Engineer: The target is a bacterial transcriptional regulator of the ArsR family.

Target sequence: MEFDSAISAFSALSQETRLQALRLLVKKGPGGLSAGALAEALGVSAPTMSFHLKELANAGLVLSRKTGRSVIYAADYAGVRALVDFLLADCCQGDPRLCGPYVIKEKQETAV

Starting minibinder: SNELDILEELFERLFKDMSEEEIERLIKYALQDLESALKIIEKQRRNNDDDDDDEEEEERRVREDLLEFMMEILMKIFERYRERRRRRG

A model of the two together, with the target as the first chain:
């Protein structure tokens, strides 16, 4: 996953409703939930939930499918995997000895 | 096959030569790096505004919830990876 794509995905998750929606979908698994069920669970209107689900889909974090007359959303595990891969392999180069103060590239001009 | 198998294959590829302690340390450091990156992004977004203490508090809460969510995913996959290693041993 490219750095810009990962930043976009984490930015999409940096909103409470979108984060909790993805959390519920990951917990639910491949069976997924409708936008209405998510809206009810999170205490938001159905239009608000549909907007947030579109943002999550654009970030590659959820998929939808039609089953009967309903649209069911589920976590996009390929997208979730890409975020996990970014965190563990690209961010620290997969080496715990590189993590910590030496990974932050902006120079700190502090003596403290 | 379940969707968690995709994540477990990633862990197996990344962790095959690492001890459990090294894996836990890598997870901890990856989340610290994510936290630092998120704080920088938040500060840049507020660069041109009068700061509002309520907005900063809300950003912090959401950031902390995101870090907790990623921790839960990583630890769940790690636990499943550990269980598969025991069964194969």
């Amino acid at each position: 996953m490219e750095f810009d794509s990962a930043i976009s995905a984490f930015s999409a998750l940096s909103q409470e409703t979108r984060l909790q929606a993805l959390r519920l979908l990951v917990k639910k698994g491949p069976g997924g939930l409708s936008a209405g069920a998510l809206a009810e669970a999170l205490g938001v209107s159905a239009p608000t939930m549909s907007f947030h689900l579109k943002e999550l889909a654009n970030a590659g974090l959820v998929l939808s499918r039609k089953t009967g007359r309903s649209v069911i959303y589920a976590a996009d595990y390929a997208g979730v995997r890409a975020l996990v891969d970014f965190l563990l392999a690209d961010c620290c180069q997969g080496d715990p000895r590189l993590c910590g103060p030496y990974v932050i590239k902006e120079k700190q001009e502090t003596a403290v | 096959s379940n969707e968690l198998d995709i994540l477990e294959e990633l862990f197996e590829r990344l962790f095959k030569d690492m001890s459990e302690e090294e894996i836990e340390r890598l997870i901890k450091y990856a989340l610290q790096d994510l936290e630092s990156a998120l704080k920088i992004i938040e500060k840049q977004r507020r660069n041109n505004d009068d700061d509002d203490d309520d907005e900063e508090e809300e950003e912090r809460r959401v950031r902390e919830d995101l870090l907790e969510f990623m921790m839960e995913i990583l630890m769940k996959i790690f636990e499943r990876y550990r269980e598969r290693r025991r069964r194969r041993g």

Analyst: Every structure and binding outcome here is a prediction, with no affinity measurements behind it.

Engineer: The first round makes E3A in the binder's first helix. What happens?

Analyst: Predicted affinity decreases sharply. Ala3 still touches target Tyr77, as Glu3 does, but binder Leu7 loses target Val80. The longer side chain may help seat this helix. The starting design remains the template.

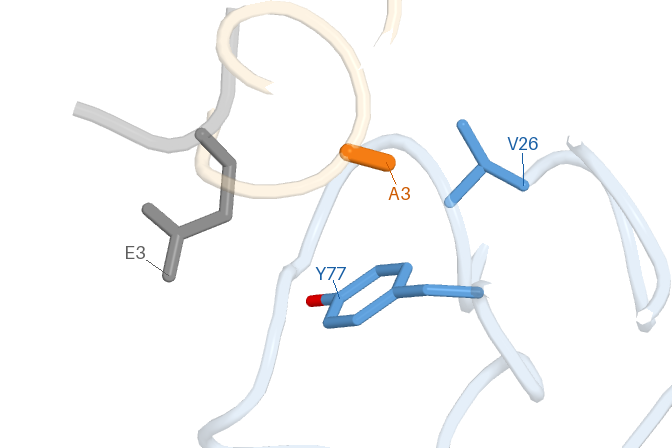
E3A beside target Val26 and Tyr77, with the old side chain gray, the new one orange and target residues blue. Here and below, any dashes link polar atoms that lie close in one sampled model; the text follows the consensus of the predictions, so the two can differ.

Engineer: What about A30F, in the second helix?

Analyst: It is computed to be highly unfavorable. Ala30 rests against target Leu87, whereas with phenylalanine the binder cannot be placed reliably. There is probably too little room for a ring.

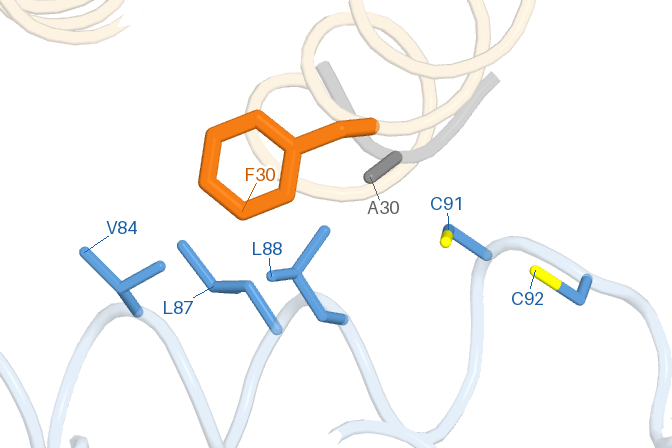
A30F with target Val84, Leu87, Leu88, Cys91 and Cys92.

Engineer: And R25M, in the same helix?

Analyst: Predicted affinity decreases. Arg25 has no lasting partner on the target, while Met25 reaches target Tyr102, so the contacts do not explain the loss.

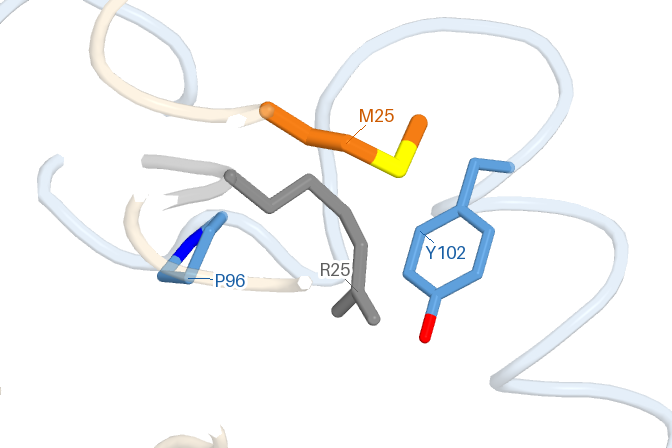
R25M near target Pro96 and Tyr102.

Engineer: How does L34F fare with E68D, in the third helix?

Analyst: The pair is predicted to impair binding severely. In the template, Leu34 nestles against target Phe10 and Leu87, and Glu68 only grazes target Arg23. Afterwards, no dependable arrangement emerges. Crowding by the ring is plausible, but neither edit is tried alone.

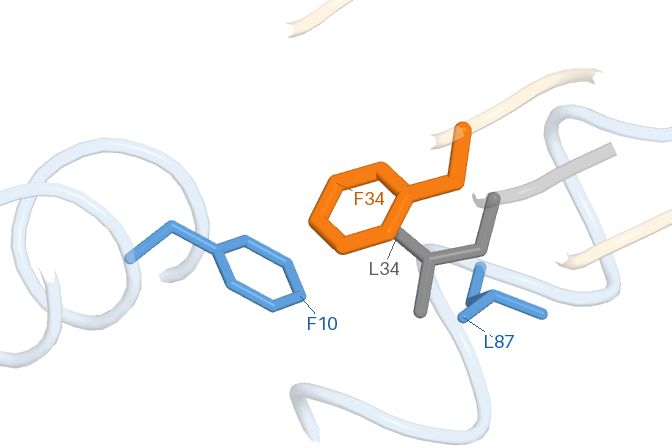
L34F with target Phe10 and Leu87.

Engineer: What does L38V do in the second helix?

Analyst: It is computed to be unfavorable. Leu38 brushes target Phe10 and Ser14, while the shorter valine brushes only Ser14. Binder Leu7 also loses target Val80, suggesting that even a marginal residue can influence the fit elsewhere.

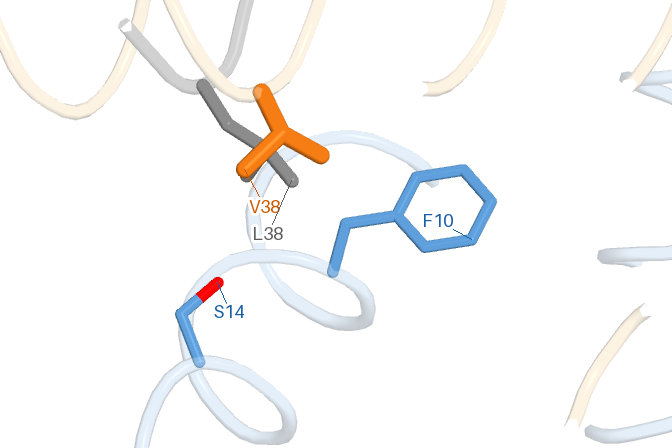
L38V near target Phe10 and Ser14.

Engineer: The next round combines M18Q, S36H and L74H. What follows?

Analyst: Predicted affinity decreases steeply. Gln18, in a binder loop, gives up methionine's contact with target Pro96, and binder position 36 stays unengaged. His74 keeps leucine's partners, target Val84 and Leu88, but the binder shifts. A polar ring may suit that greasy patch poorly, though its share of the loss is unknown.

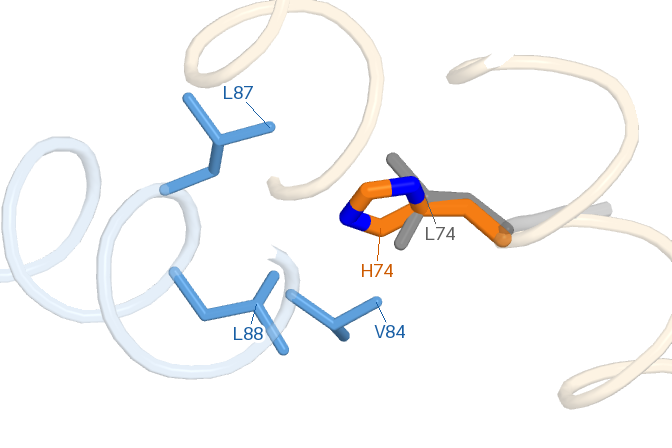
L74H with target Val84, Leu87 and Leu88.

Engineer: What about D33R in the second helix with D65M in the third?

Analyst: Together they are predicted to improve binding. Both aspartates merely skim the target, whereas Arg33 lies against target Cys91 and Met65 against target Leu19 and Gln20. Binder Arg45 gains a hydrogen bond to target Ser11, and binder Arg61 a salt bridge to target Glu16, although binder Glu58 also nears that negative charge. Longer side chains probably fill the gaps better. This pair enters the template.

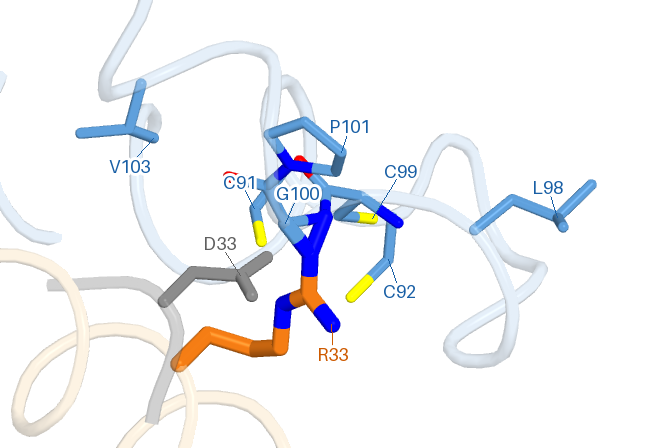
D33R with nearby target residues, including Cys91, Cys92 and Leu98.

Engineer: And L38F with R61N on that template?

Analyst: The combination is computed to be strongly unfavorable. Phe38 meets target Ser14 more fully than leucine does, but Asn61 cannot keep the salt bridge to target Glu16. Despite some new contacts, binder Arg45 loses target Ser11 and binder Leu74 loses target Val84. Either edit could be responsible.

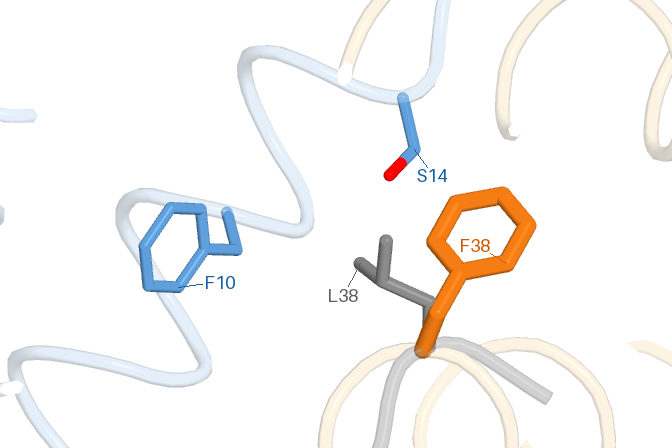
L38F near target Phe10 and Ser14.

Engineer: What comes of N2S, L4Y and L26M?

Analyst: Predicted affinity increases. Binder position 2 remains free, but two leucines without stable partners in the template give way to residues that have them: Tyr4 meets target Tyr77, and Met26 meets target Cys91. Binder Ile6 and Ile73 also gain target Tyr77 and Val80, respectively. The added nonpolar contact may outweigh binder Arg45's lost hydrogen bond. All three edits join the template.

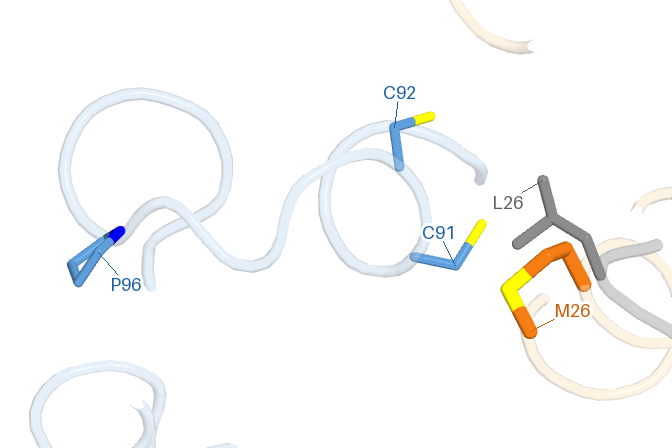
L26M with target Cys91, Cys92 and Pro96.

Engineer: How does L10W do in the first helix?

Analyst: It is predicted to impair binding. Leu10 spans target Arg81, Val84 and Asp85, while tryptophan retains only Arg81 and the binder moves. Leucine's shape seems to match this surface better.

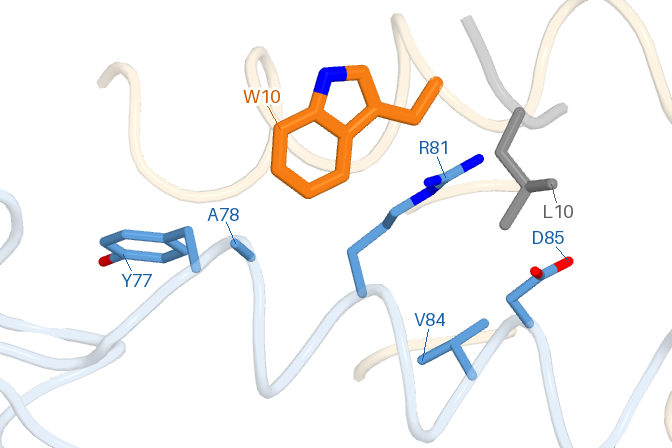
L10W with target residues including Arg81, Val84 and Asp85.

Engineer: And L7R, one turn earlier?

Analyst: Predicted affinity decreases. Leu7 sits among target Tyr77, Val80, Arg81 and Val84, and arginine holds none of them. A positive charge is probably ill suited to a largely nonpolar site bordered by another arginine.

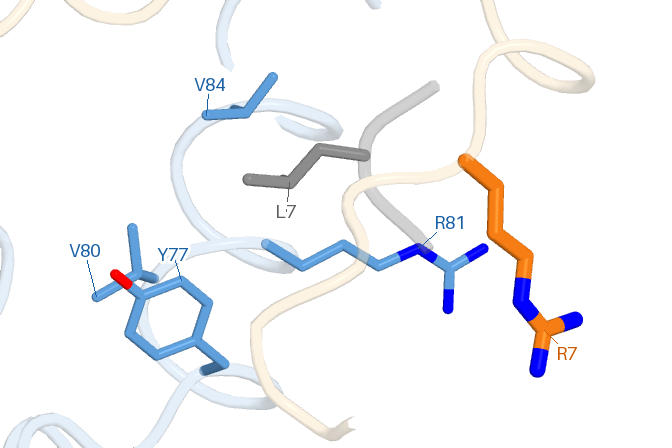
L7R with target Tyr77, Val80, Arg81 and Val84.

Engineer: What about E58F, F69M and L74A, all in the third helix?

Analyst: They are computed to be very unfavorable, and the complex becomes uncertain. In the template, Glu58 has no regular partner, but Phe69 covers target Leu19, Leu22, Arg23 and Val26, and Leu74 touches target Val84 and Leu88. Shrinking both hydrophobic residues could remove much of this helix's support.

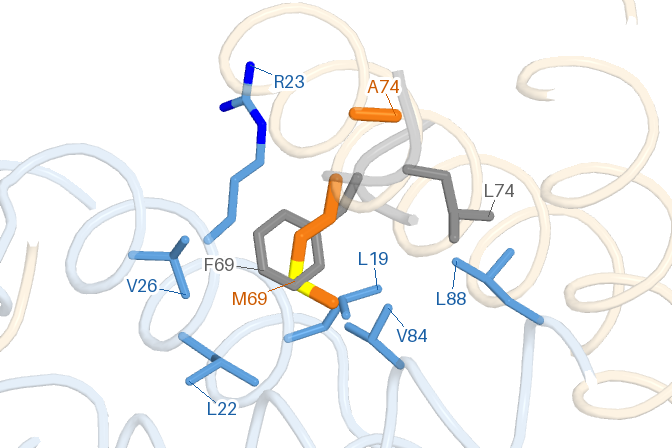
F69M and L74A with target residues including Leu19, Leu22, Val84 and Leu88.

Engineer: What happens with L10I, M65N and F69Y?

Analyst: Predicted affinity decreases greatly. Ile10 only grazes target Asp85, losing leucine's broader fit. Asn65 keeps just a faint touch on target Leu19, and Tyr69 retains only target Arg23 of phenylalanine's partners. Extra polarity near Leu19 may be costly, but contacts thin at all three positions.

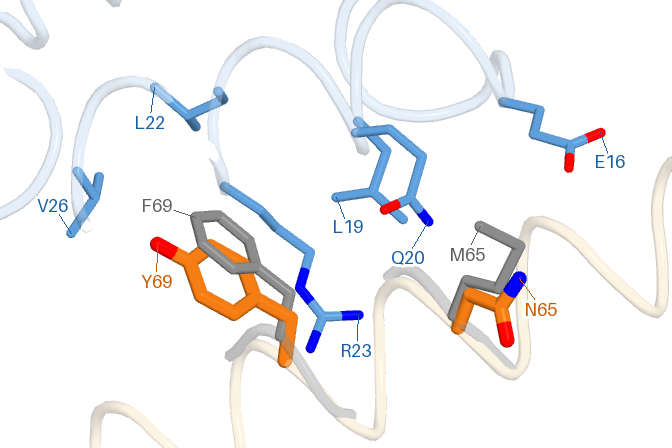
F69Y and M65N with target residues including Leu19, Gln20, Leu22 and Arg23.

Engineer: And a round of L14E, L66F and I77L?

Analyst: The set is predicted to impair binding. Glu14 trades leucine's contact with target Leu88 for a likely repulsion from target Asp85. Phe66 preserves contact with target Phe10, Leu13 and Leu19, while binder Leu77 lacks isoleucine's hold on target Val84. Charge and lost packing could both contribute.

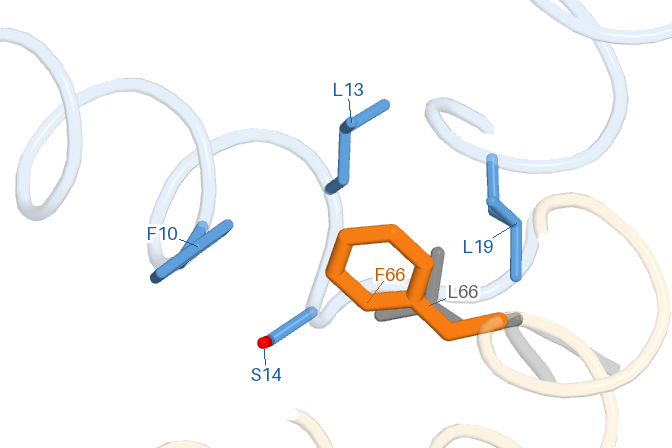
L66F with target Phe10, Leu13, Ser14 and Leu19.

Engineer: How about I41F with R45S, in the second helix?

Analyst: This is computed to be markedly unfavorable. Ile41 lightly touches target Ile7, whereas Phe41 leans on target Ser11. Ser45 loses arginine's faint contact with target Ser11 and Ser14. Farther away, binder Leu74 and Ile77 lose target Leu88 and Val84, respectively, hinting at a wider disturbance.

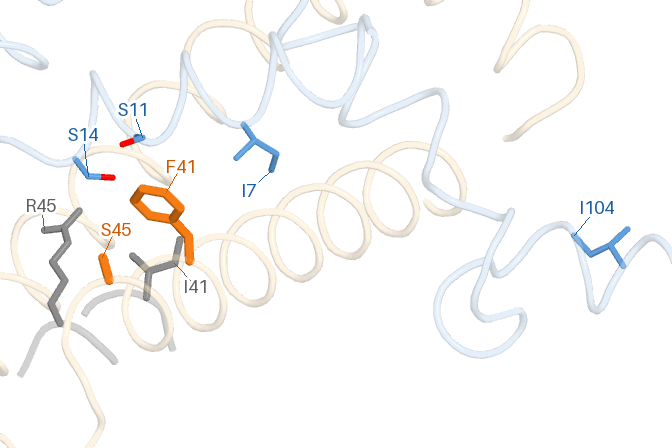
I41F and R45S with target Ile7, Ser11, Ser14 and Ile104.

Engineer: What does A37V do in that helix?

Analyst: It is predicted to improve binding. Ala37 just skims target Ile104, while valine reaches target Phe10, probably filling a small hydrophobic gap. Binder Ala30 gains target Leu88, and binder Arg33 gains target Leu87 and a hydrogen bond to the backbone of target Phe86. The template takes on this edit.

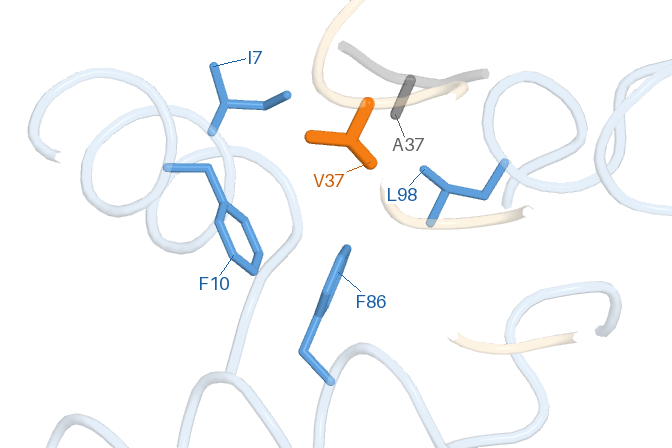
A37V with target Ile7, Phe10, Phe86 and Leu98.

Engineer: And F11K, R45Q and I73V together?

Analyst: Predicted affinity decreases by a wide margin. Lys11 forfeits phenylalanine's contact with target Leu88. Gln45 loses the hydrogen bonds that Arg45 makes in this template to target Ser11 and Ser14. Val73 lacks isoleucine's contact with target Val80 and only brushes Val84. The binder shifts, and these losses cannot be weighed separately.

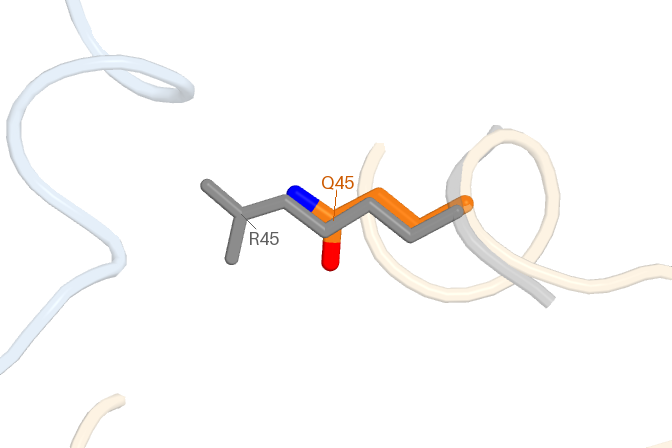
R45Q, with no target residue close enough to be drawn.

Engineer: What about I6R with M18A?

Analyst: They are computed to be unfavorable. Ile6 lies against target Tyr77, Ala78 and Arg81, with a backbone hydrogen bond to Arg81, and Arg6 keeps none of this. Binder position 18 is unengaged before and after, so I6R is the likelier cause, perhaps through charge repulsion, though it is not isolated.

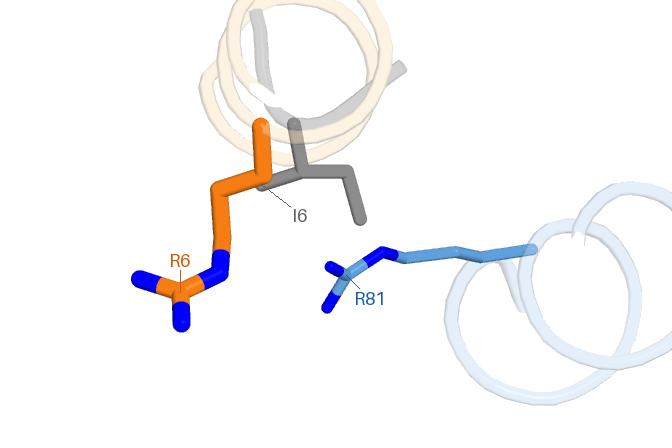
I6R beside target Arg81.

Engineer: Which design comes out best overall?

Analyst: The one carrying N2S, L4Y, L26M, D33R, A37V and D65M. Its predicted binding is far better than the starting design's, and its interface is modelled with confidence.

Final sequence: SSEYDILEELFERLFKDMSEEEIERMIKYALQRLESVLKIIEKQRRNNDDDDDDEEEEERRVREMLLEFMMEILMKIFERYRERRRRRG

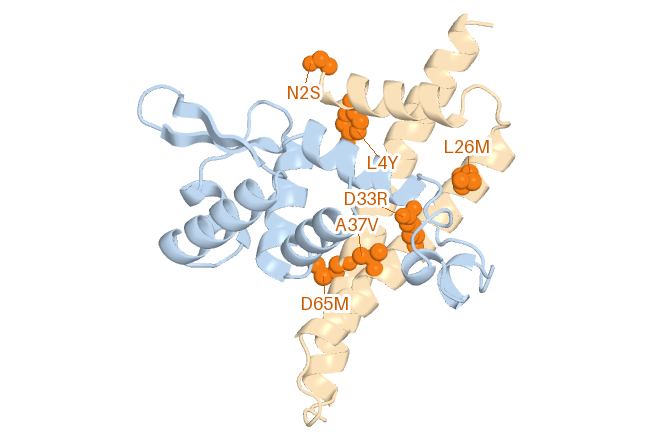
The final complex, with the target pale blue, the binder pale orange and side chains that differ from the start as orange spheres.

Engineer: So what does this target want from a binder?

Analyst: The predictions favor closely fitted hydrophobic side chains on all three helices. On the first, binder Ile6, Leu7 and Leu10 cover the target surface from Tyr77 to Asp85, with Glu3 and Tyr4 at Tyr77 and Phe11, Leu14 and Phe15 at target Leu88. On the second, size matters: a small Ala30 at target Leu87, and aliphatic Leu34, Val37 and Ile41 around target Phe10. On the third, Met65, Leu66 and Phe69 surround target Leu19, while Ile73, Leu74 and Ile77 meet target Val80 and Val84.

Long charged residues supply the polar links: binder Arg33 to the target backbone, Arg45 to target Ser11 and Ser14, Arg61 to target Glu16, and Glu72 to target Arg23. The predictions argue against bulky rings at binder positions 10 and 30, arginine at 7, and shortening Glu3 or Leu38. Less certainly, since those edits come in groups, they also disfavor polar replacements at the other hydrophobic contacts.